Side-chain swaps in a minibinder against a bacterial SRPBCC family protein

The target, a bacterial SRPBCC family protein: MVTWHEEKRLDVPIEEAWHIFDRDRLQRLIPGVVQHEVIERKPGVVGSTYRQTYMQGNRLETYIVTDLAYTNQPDFKQNTIGFTLAKIFKLEMTFTLKRLDEKSCQLIYTGKNEGANFVGRSLLSLGGERETEKIVQELLRRVEEEASQLRT

The starting binder, 80 residues long: EPSLRDPEEYESLARALIFEAGQEAGDEDEAPEQLRRLARGEVPEFIQKHSPPAQLYARASDEDKERVRALVAEALERVE

Predicted complex (target, then binder):
Amino acid sequence: MVTWHEEKRLDVPIEEAWHIFDRDRLQRLIPGVVQHEVIERKPGVVGSTYRQTYMQGNRLETYIVTDLAYTNQPDFKQNTIGFTLAKIFKLEMTFTLKRLDEKSCQLIYTGKNEGANFVGRSLLSLGGERETEKIVQELLRRVEEEASQLRT
Amino acid sequence: EPSLRDPEEYESLARALIFEAGQEAGDEDEAPEQLRRLARGEVPEFIQKHSPPAQLYARASDEDKERVRALVAEALERVE
Repeated sequence: MVTWHEEKRLDVPIEEAWHIFDRDRLQRLIPGVVQHEVIERKPGVVGSTYRQTYMQGNRLETYIVTDLAYTNQPDFKQNTIGFTLAKIFKLEMTFTLKRLDEKSCQLIYTGKNEGANFVGRSLLSLGGERETEKIVQELLRRVEEEASQLRT
Repeated sequence: EPSLRDPEEYESLARALIFEAGQEAGDEDEAPEQLRRLARGEVPEFIQKHSPPAQLYARASDEDKERVRALVAEALERVE
């Protein structure tokens, strides 16, 4: 199992920053995702489902993303999602924003990737931490790009 | 001819072969045996197929093949 914990200050008000993590637009942040469709919206968010399509080379993989936890308060916002990728990786990802002041917030990005089967466990044991770091840093870079566009 | 020249290329090929064995097996029980055979220097069925990772491995020198097999063996030991 590989886990991560990253923090990044965003120079945007928390309410504007939360739109970066809009559940309708997650494909903009996640490397390799080419399509993201709402299947079902639940009133309390938790249990809402989305279909994502991931492309690697010429292969398309489709999977269901579920909202596992959700909180939206003026000074603290958090969403956890879960999915299984290609039958080999089970992932959970949590996006947290904490208000710092009227113009800024702190992003806390955490998650875990478990091997869902023997192949997944083997891949994680062989360079899984390095691959995860690359994907995590690319997401953070995309978040900063979105935050930068909000400031202009 | 393709050649493997640095540690990241060997790791990348080993990871691709592990993934390929899983995709070709279709059955969770088959992939571990395919990978054990590869690590032992046997020629499992998925290596003989027309996939870019399998073709690259098949054309690699004996020395390069052995380095890739060693990485597969290390991954298997950590899981088992």

The site centred on a target helix bearing F118, V119, S122 and L123, followed by L126 and the charged R130, E131 and K134. Target residues I88, R59 and E61 lay nearby. Binder helix 1 reached I88, L123, L126 and R130, helix 2 met N117 and F118, and helix 5 ran from F118 to L126.

Every structure and outcome here was predicted by computation, and none was tested experimentally. Each step altered the current lead, the best design to that point. Swapped residues belong to the binder, and the partners they touch belong to the target.

Step 1. E28V+V79L replaced a helix 2 glutamate that hydrogen-bonded to N117 and the F118 backbone, and a helix 5 valine resting on F118, R121 and S122. Predicted affinity fell sharply. L79 kept the same partners, but V28 made no hydrogen bonds, and binder L35 left F118. Lost polar contacts or the extra bulk at 79 may have disturbed the fit.

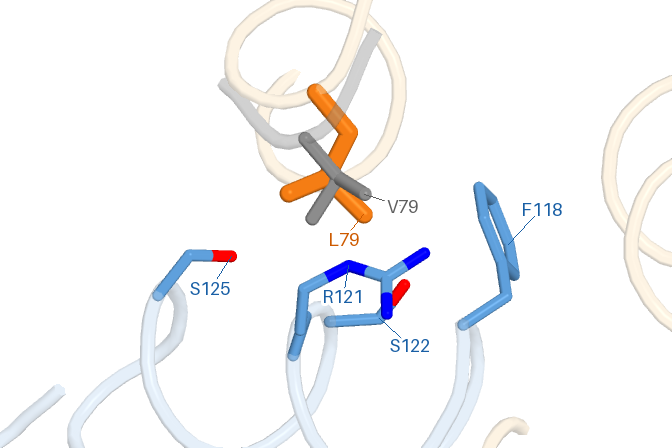
V79L beside target F118, R121, S122 and S125, with the old side chain gray, the new one orange and target residues blue. The close-ups each come from a single predicted structure, whose polar contacts are dashed; the text goes by what most predictions agree on, which may be fewer bonds.

Step 2. A14G+L35R changed an alanine grazing L126 and a leucine lying against F118. The consequence was much worse modelled binding. R35 still met F118, but binder P32 no longer did, and binder R15 traded its L123 backbone bond for a salt bridge to E131. Glycine may have loosened helix 1, and arginine probably suited the hydrophobic patch poorly.

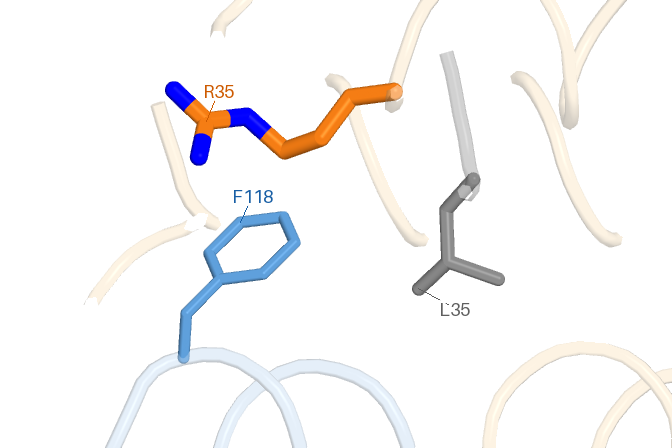
L35R beside target F118.

Step 3. I18M+P32V altered a helix 1 contact with L123 and a helix 2 contact with F118. Computed binding went up, and both swaps were carried forward. M18 reached S122 as well as L123, while V32 stayed on F118. Binder Q23 gained a bond to the A86 backbone, and binder E24 a salt bridge to target R59. Methionine's reach and the removal of a helical proline were both plausible causes.

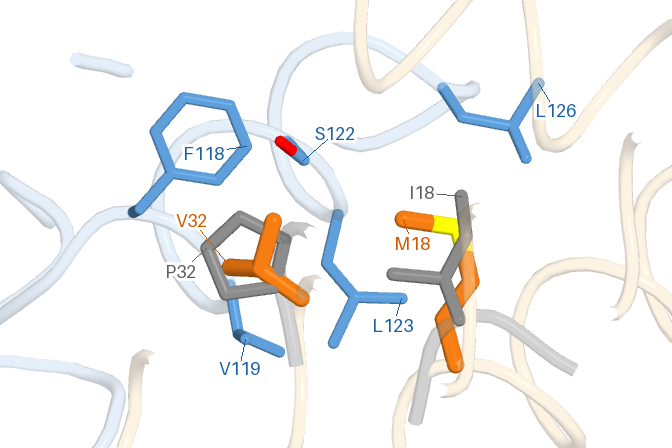
I18M+P32V with target F118, S122 and L123.

Step 4. E24K+E28A replaced two glutamates, one paired with target R59, the other touching N117 and bonded to the F118 backbone. Predicted affinity was about the same, and the current lead stayed. K24 faced a like charge and A28 touched only N117, while binder Q23 found target E61 and binder F19 found F89. Either the lost interactions mattered little or the new ones compensated.

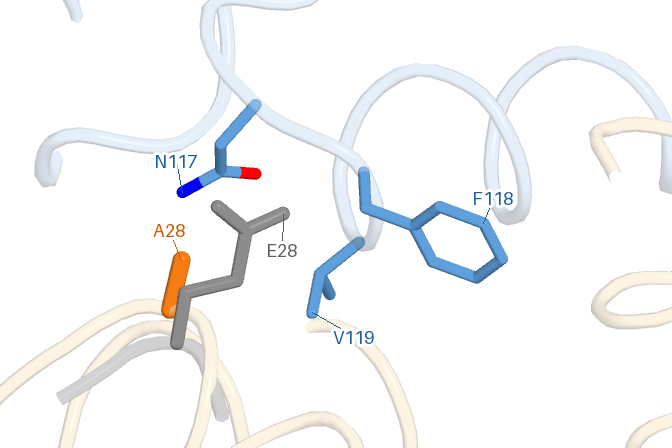
E28A near target N117, F118 and V119.

Step 5. R78T+V79W changed the end of helix 5, where R78 bonded to the S125 backbone and V79 met F118, R121 and S122. Binding worsened in the prediction. T78 touched S125 without the bond, while W79 kept valine's partners and bonded to the R121 backbone. Binder R15 and Q23 also lost backbone bonds, suggesting that the pair shifted the wider interface.

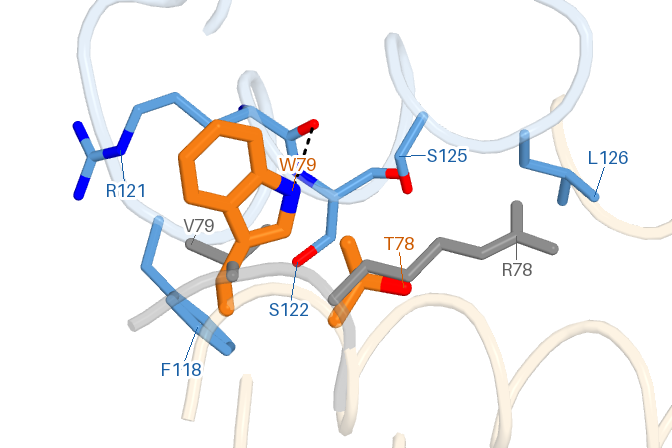
R78T+V79W against target F118, R121, S122 and S125.

Step 6. E8F+E11D+F19M+E24L ran along helix 1. E8 had skimmed R130 and K134, E11 had touched L126 and paired with R130, F19 had lain among target Q56, R59, A86, I88 and L123, and E24 had paired with R59. Computed binding went far down. F8 leaned on R130, but both salt bridges vanished and M19 met only I88 and F89. Since losing the E24 bridge was tolerated in step 4, the shorter acid at 11 and the missing ring at 19 were likelier causes.

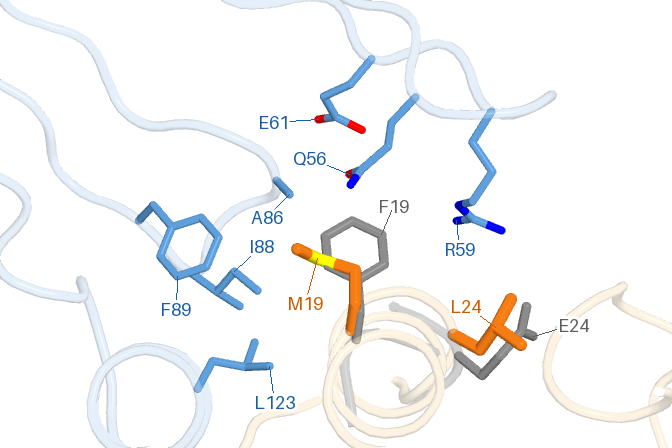
F19M+E24L near target R59, I88 and F89.

Step 7. G26P+E28D replaced a loop glycine with no lasting target contact and the glutamate bonded to the F118 backbone. Predicted affinity improved, giving a new current lead. D28 bonded to the backbones of both F118 and V119, and binder L35 settled against V119. A short carboxylate suits the exposed amides at the start of a helix, which may explain the gain. P26 stayed clear of the target but could have stiffened the loop.

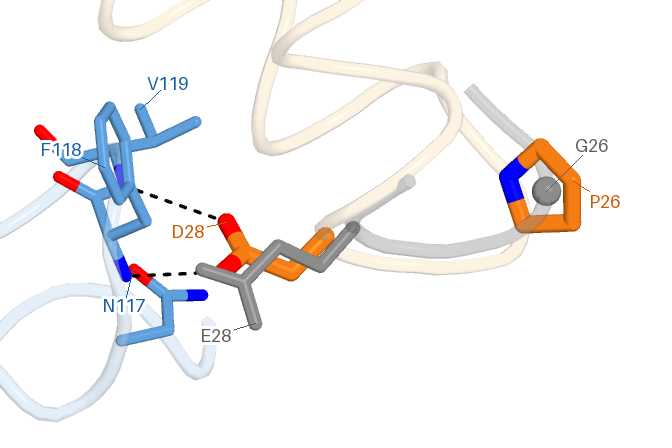
G26P+E28D with target N117, F118 and V119.

Step 8. A14E+A31S changed two alanines that lightly brushed L126 and V119, respectively. Modelled binding worsened greatly, and the binder could not be placed reliably. No contacts were available to explain this, though polar groups may have been costly so close to hydrophobic side chains.

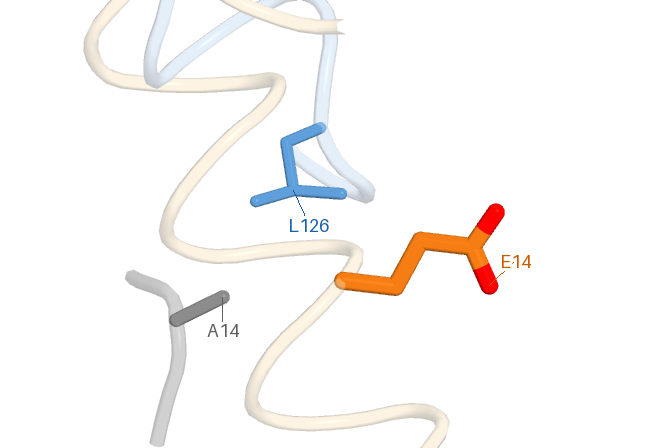
A14E near target L126, with the variant laid onto the earlier design's pose.

Step 9. E20F+D28G replaced a glutamate just within reach of target R59 and the aspartate bonded to the F118 and V119 backbones. Computed binding dropped steeply. F20 remained marginal, and G28 only grazed V119. Alanine at 28 had been tolerated in step 4, so glycine's flexibility or the phenylalanine at 20 probably added to any cost of the lost bonds.

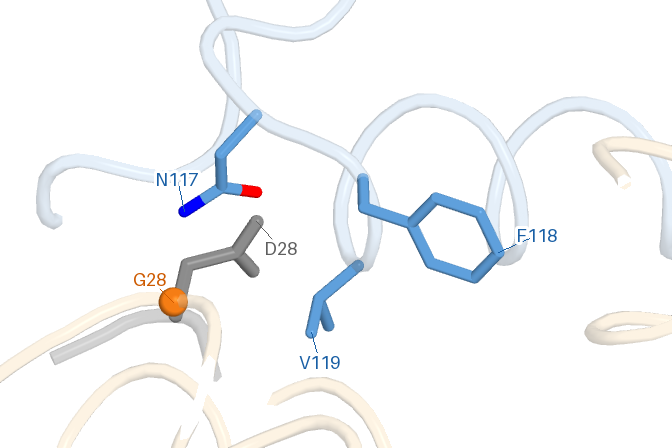
D28G beside target N117, F118 and V119.

Step 10. E11Y+A14V+L71F+E80S changed three residues around L126, including the E11 that paired with R130, and a terminal glutamate resting on F118. Predicted affinity was greatly diminished. Y11 and V14 touched L126, but the salt bridge disappeared, F71 lost contact and S80 scarcely reached F118. Crowding around L126 and the missing charge were possible causes.

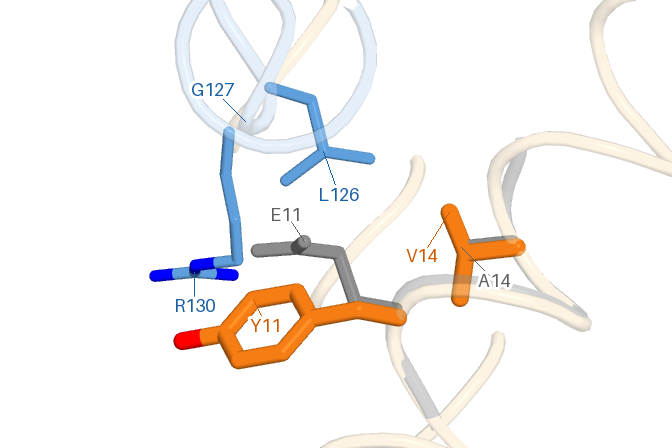
E11Y+A14V near target L126, G127 and R130.

Step 11. F19Y+G22S+L38F+I47L altered the ring lying among target Q56, L85, A86, I88, F89 and L123, a glycine skimming I88 and V119, and two residues off the interface. Modelled binding improved, and all four swaps joined the current lead. Y19 hydrogen-bonded to target E61 while touching Q56, R59, A86 and I88, and S22 nestled against I88 and V119. Tyrosine plausibly suited this partly polar surface and serine filled a small gap, although indirect effects of F38 and L47 could not be excluded.

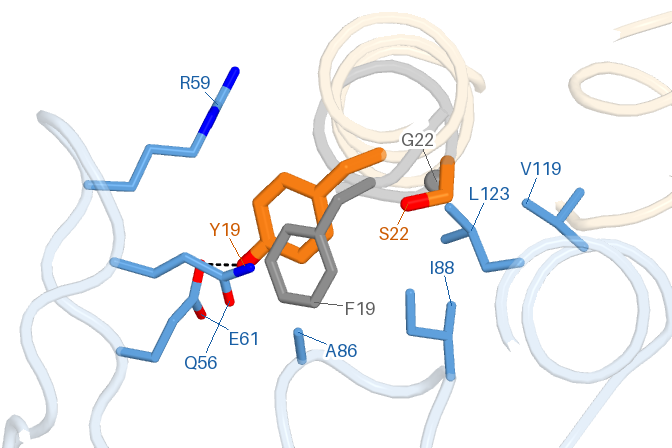
F19Y+G22S with target Q56, E61, I88 and V119.

Step 12. E11Y+S22V replaced the glutamate paired with R130 and the serine against I88 and V119. Computed binding went far below that of the current lead. Y11 kept L126 but lost the salt bridge, and although V22 kept its partners, binder Q23 lost its A86 backbone bond. The resemblance to step 10 pointed to position 11, though valine may also have been too bulky.

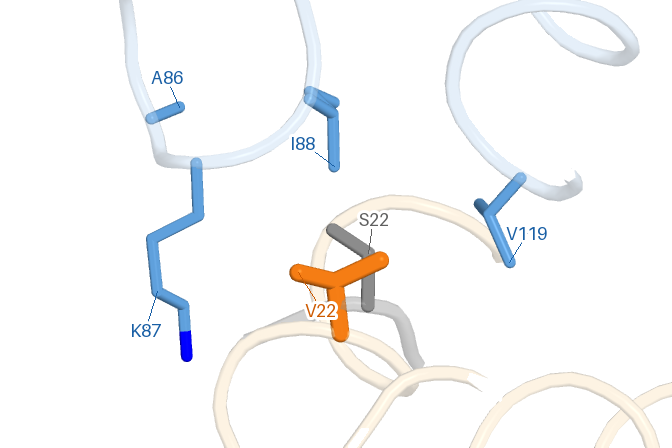
S22V near target A86, I88 and V119.

Step 13. E11Q+R15D+Y19N+R36N changed the partner of R130, the arginine bonded to the L123 and L126 backbones, the tyrosine bonded to target E61, and an arginine grazing F118. Predicted affinity fell heavily, and no dependable binding arrangement emerged. Removing several helix 1 interactions at once was the likely reason.

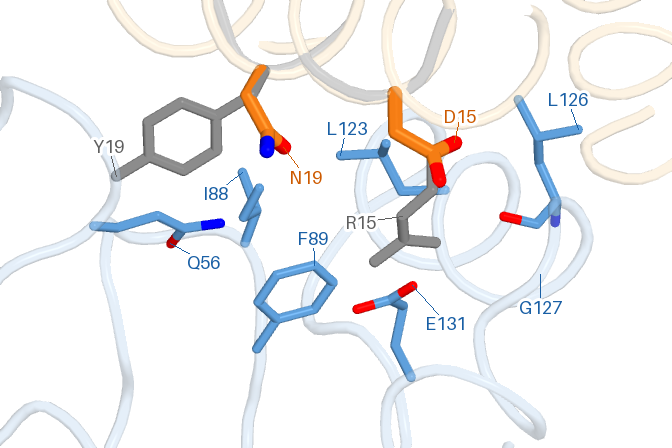
R15D+Y19N, superimposed on the earlier design's pose, near target I88, L123, L126 and E131.

Step 14. E11R+R15H+E24D+R78M replaced the glutamates paired with target R130 and R59, and the arginines bonded to the backbone at L123, L126 and S125. The consequence was far worse modelled binding. R11, H15 and M78 still touched L126, L123 and S125, respectively, but without polar bonds, and D24 lost contact. Packing alone apparently could not replace those interactions.

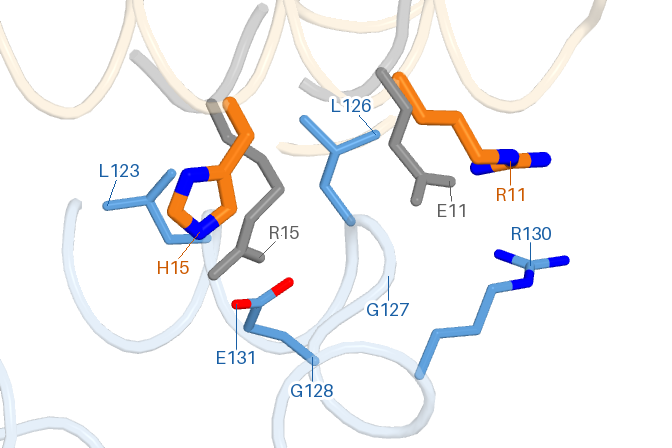
E11R+R15H beside target L123, L126 and R130.

Step 15. A75Q+L76I changed helix 5, where A75 sat against S122 and L126, its backbone bonded to S122, and L76 touched F118. Computed binding went down sharply. I76 kept F118, but Q75 lay against S125 and L126, while binder L35 and L71 lost their packing and binder R78 its backbone bond. The larger glutamine probably wedged the helices apart.

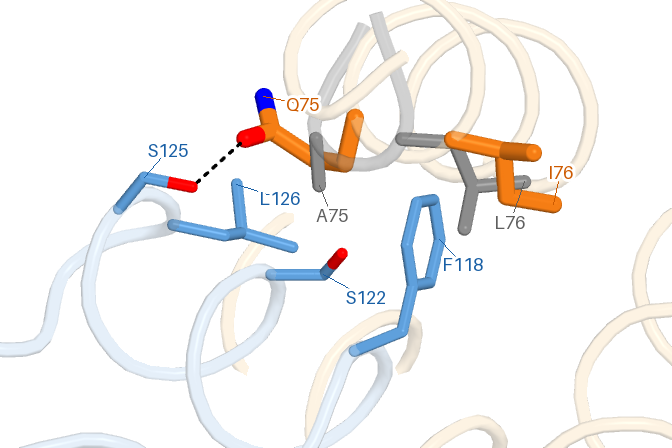
A75Q+L76I against target F118, S122, S125 and L126.

Step 16. R15E+P52A replaced the arginine bonded to the L123 and L126 backbones and a helix 4 proline brushing target N58. Predicted affinity diminished. E15 still touched both leucines, but bonded instead to the G127 backbone and sat near E131, while A52 made no lasting contact. Repulsion between the acids and loss of the arginine's bonds were reasonable explanations.

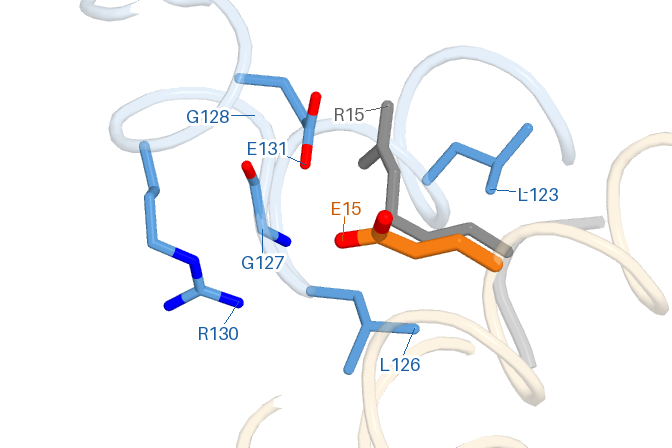
R15E with target L123, L126, G127 and E131.

Step 17. E8Q+Y19S+A31I+L35R changed a glutamate by now paired with R130 and K134, the tyrosine between target E61 and I88, an alanine skimming V119 and a leucine resting on it. Binding worsened severely in the prediction, leaving the binder's placement uncertain. As in step 13, a small polar residue had replaced the ring at 19, and as in step 2, position 35 had gained a charge. Either could have contributed.

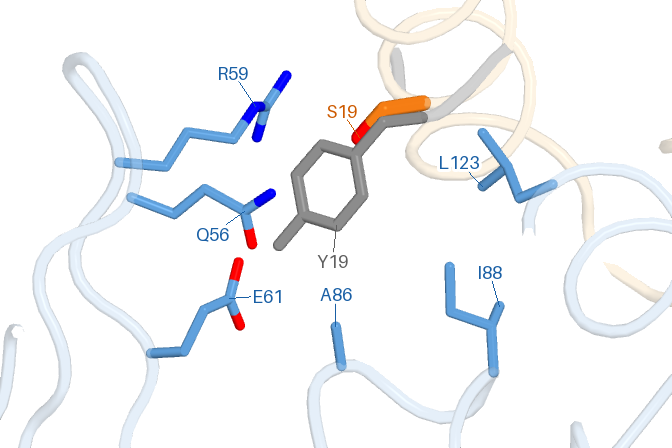
Y19S, overlaid on the earlier design's pose, near target Q56, E61 and I88.

Step 18. Q55R+A60L changed a binder helix 4 residue and a loop residue, neither in steady contact with the target. Computed binding was essentially flat, and the current lead was kept. The new side chains did not engage the target either, which probably explained the indifference.

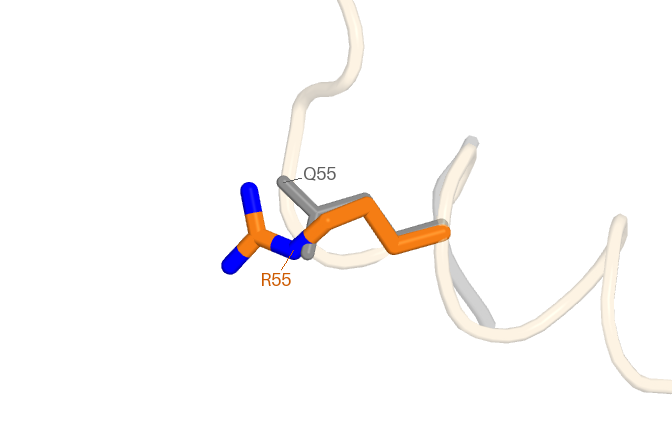
Q55R, with no target residue close enough to be drawn.

Step 19. Y19E+Q23V+E24D+L76Y replaced the partners of target E61, the A86 backbone, R59 and F118, respectively. Predicted affinity was much diminished. E19 paired with R59 and touched L123 but gave up the ring's other contacts, V23 lost the backbone bond, and D24 disengaged. Y76 spread onto S122, and the backbone bond of binder A75 moved to S125. The new salt bridge apparently could not offset the lost ring and these shifts.

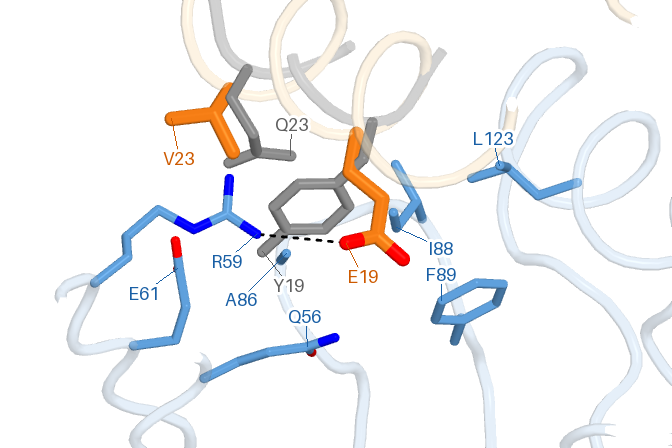
Y19E+Q23V near target R59, E61, A86 and L123.

The best design overall came from step 11 and was predicted to bind far better than the start. It carried I18M+F19Y+G22S+G26P+E28D+P32V+L38F+I47L.

Its sequence: EPSLRDPEEYESLARALMYEASQEAPDDDEAVEQLRRFARGEVPEFLQKHSPPAQLYARASDEDKERVRALVAEALERVE

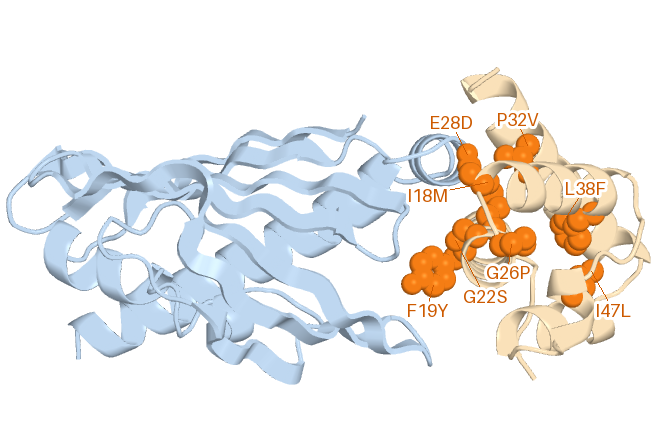
The whole final complex, with the target pale blue, the binder pale orange and side chains that differ from the start as orange spheres.

Because swaps always came in groups, the preferences of individual positions remain inferences. On binder helix 1, the predictions favored a glutamate at 11 to reach target R130, supported by E8, and an arginine at 15 to bond to the L123 and L126 backbones. They favored methionine at 18 against L123, an aromatic ring at 19, preferably tyrosine, between target I88 and E61, and a small serine at 22. Binder E20, Q23 and E24 surrounded target R59, although the salt bridge from 24 appeared dispensable.

On helix 2, the predictions favored aspartate at 28 to cap the target helix, with hydrophobic residues at 32 and 35 covering F118 and V119. On helix 5, they favored a small alanine at 75, moderate aliphatic side chains at 71, 76 and 79, and arginine at 78 to bond to the S125 backbone. They disfavored designs that shortened or removed the acid at 11, replaced the arginine at 15, lost the ring at 19, put charge at 14 or 35, or added bulk where helix 5 lay against the target.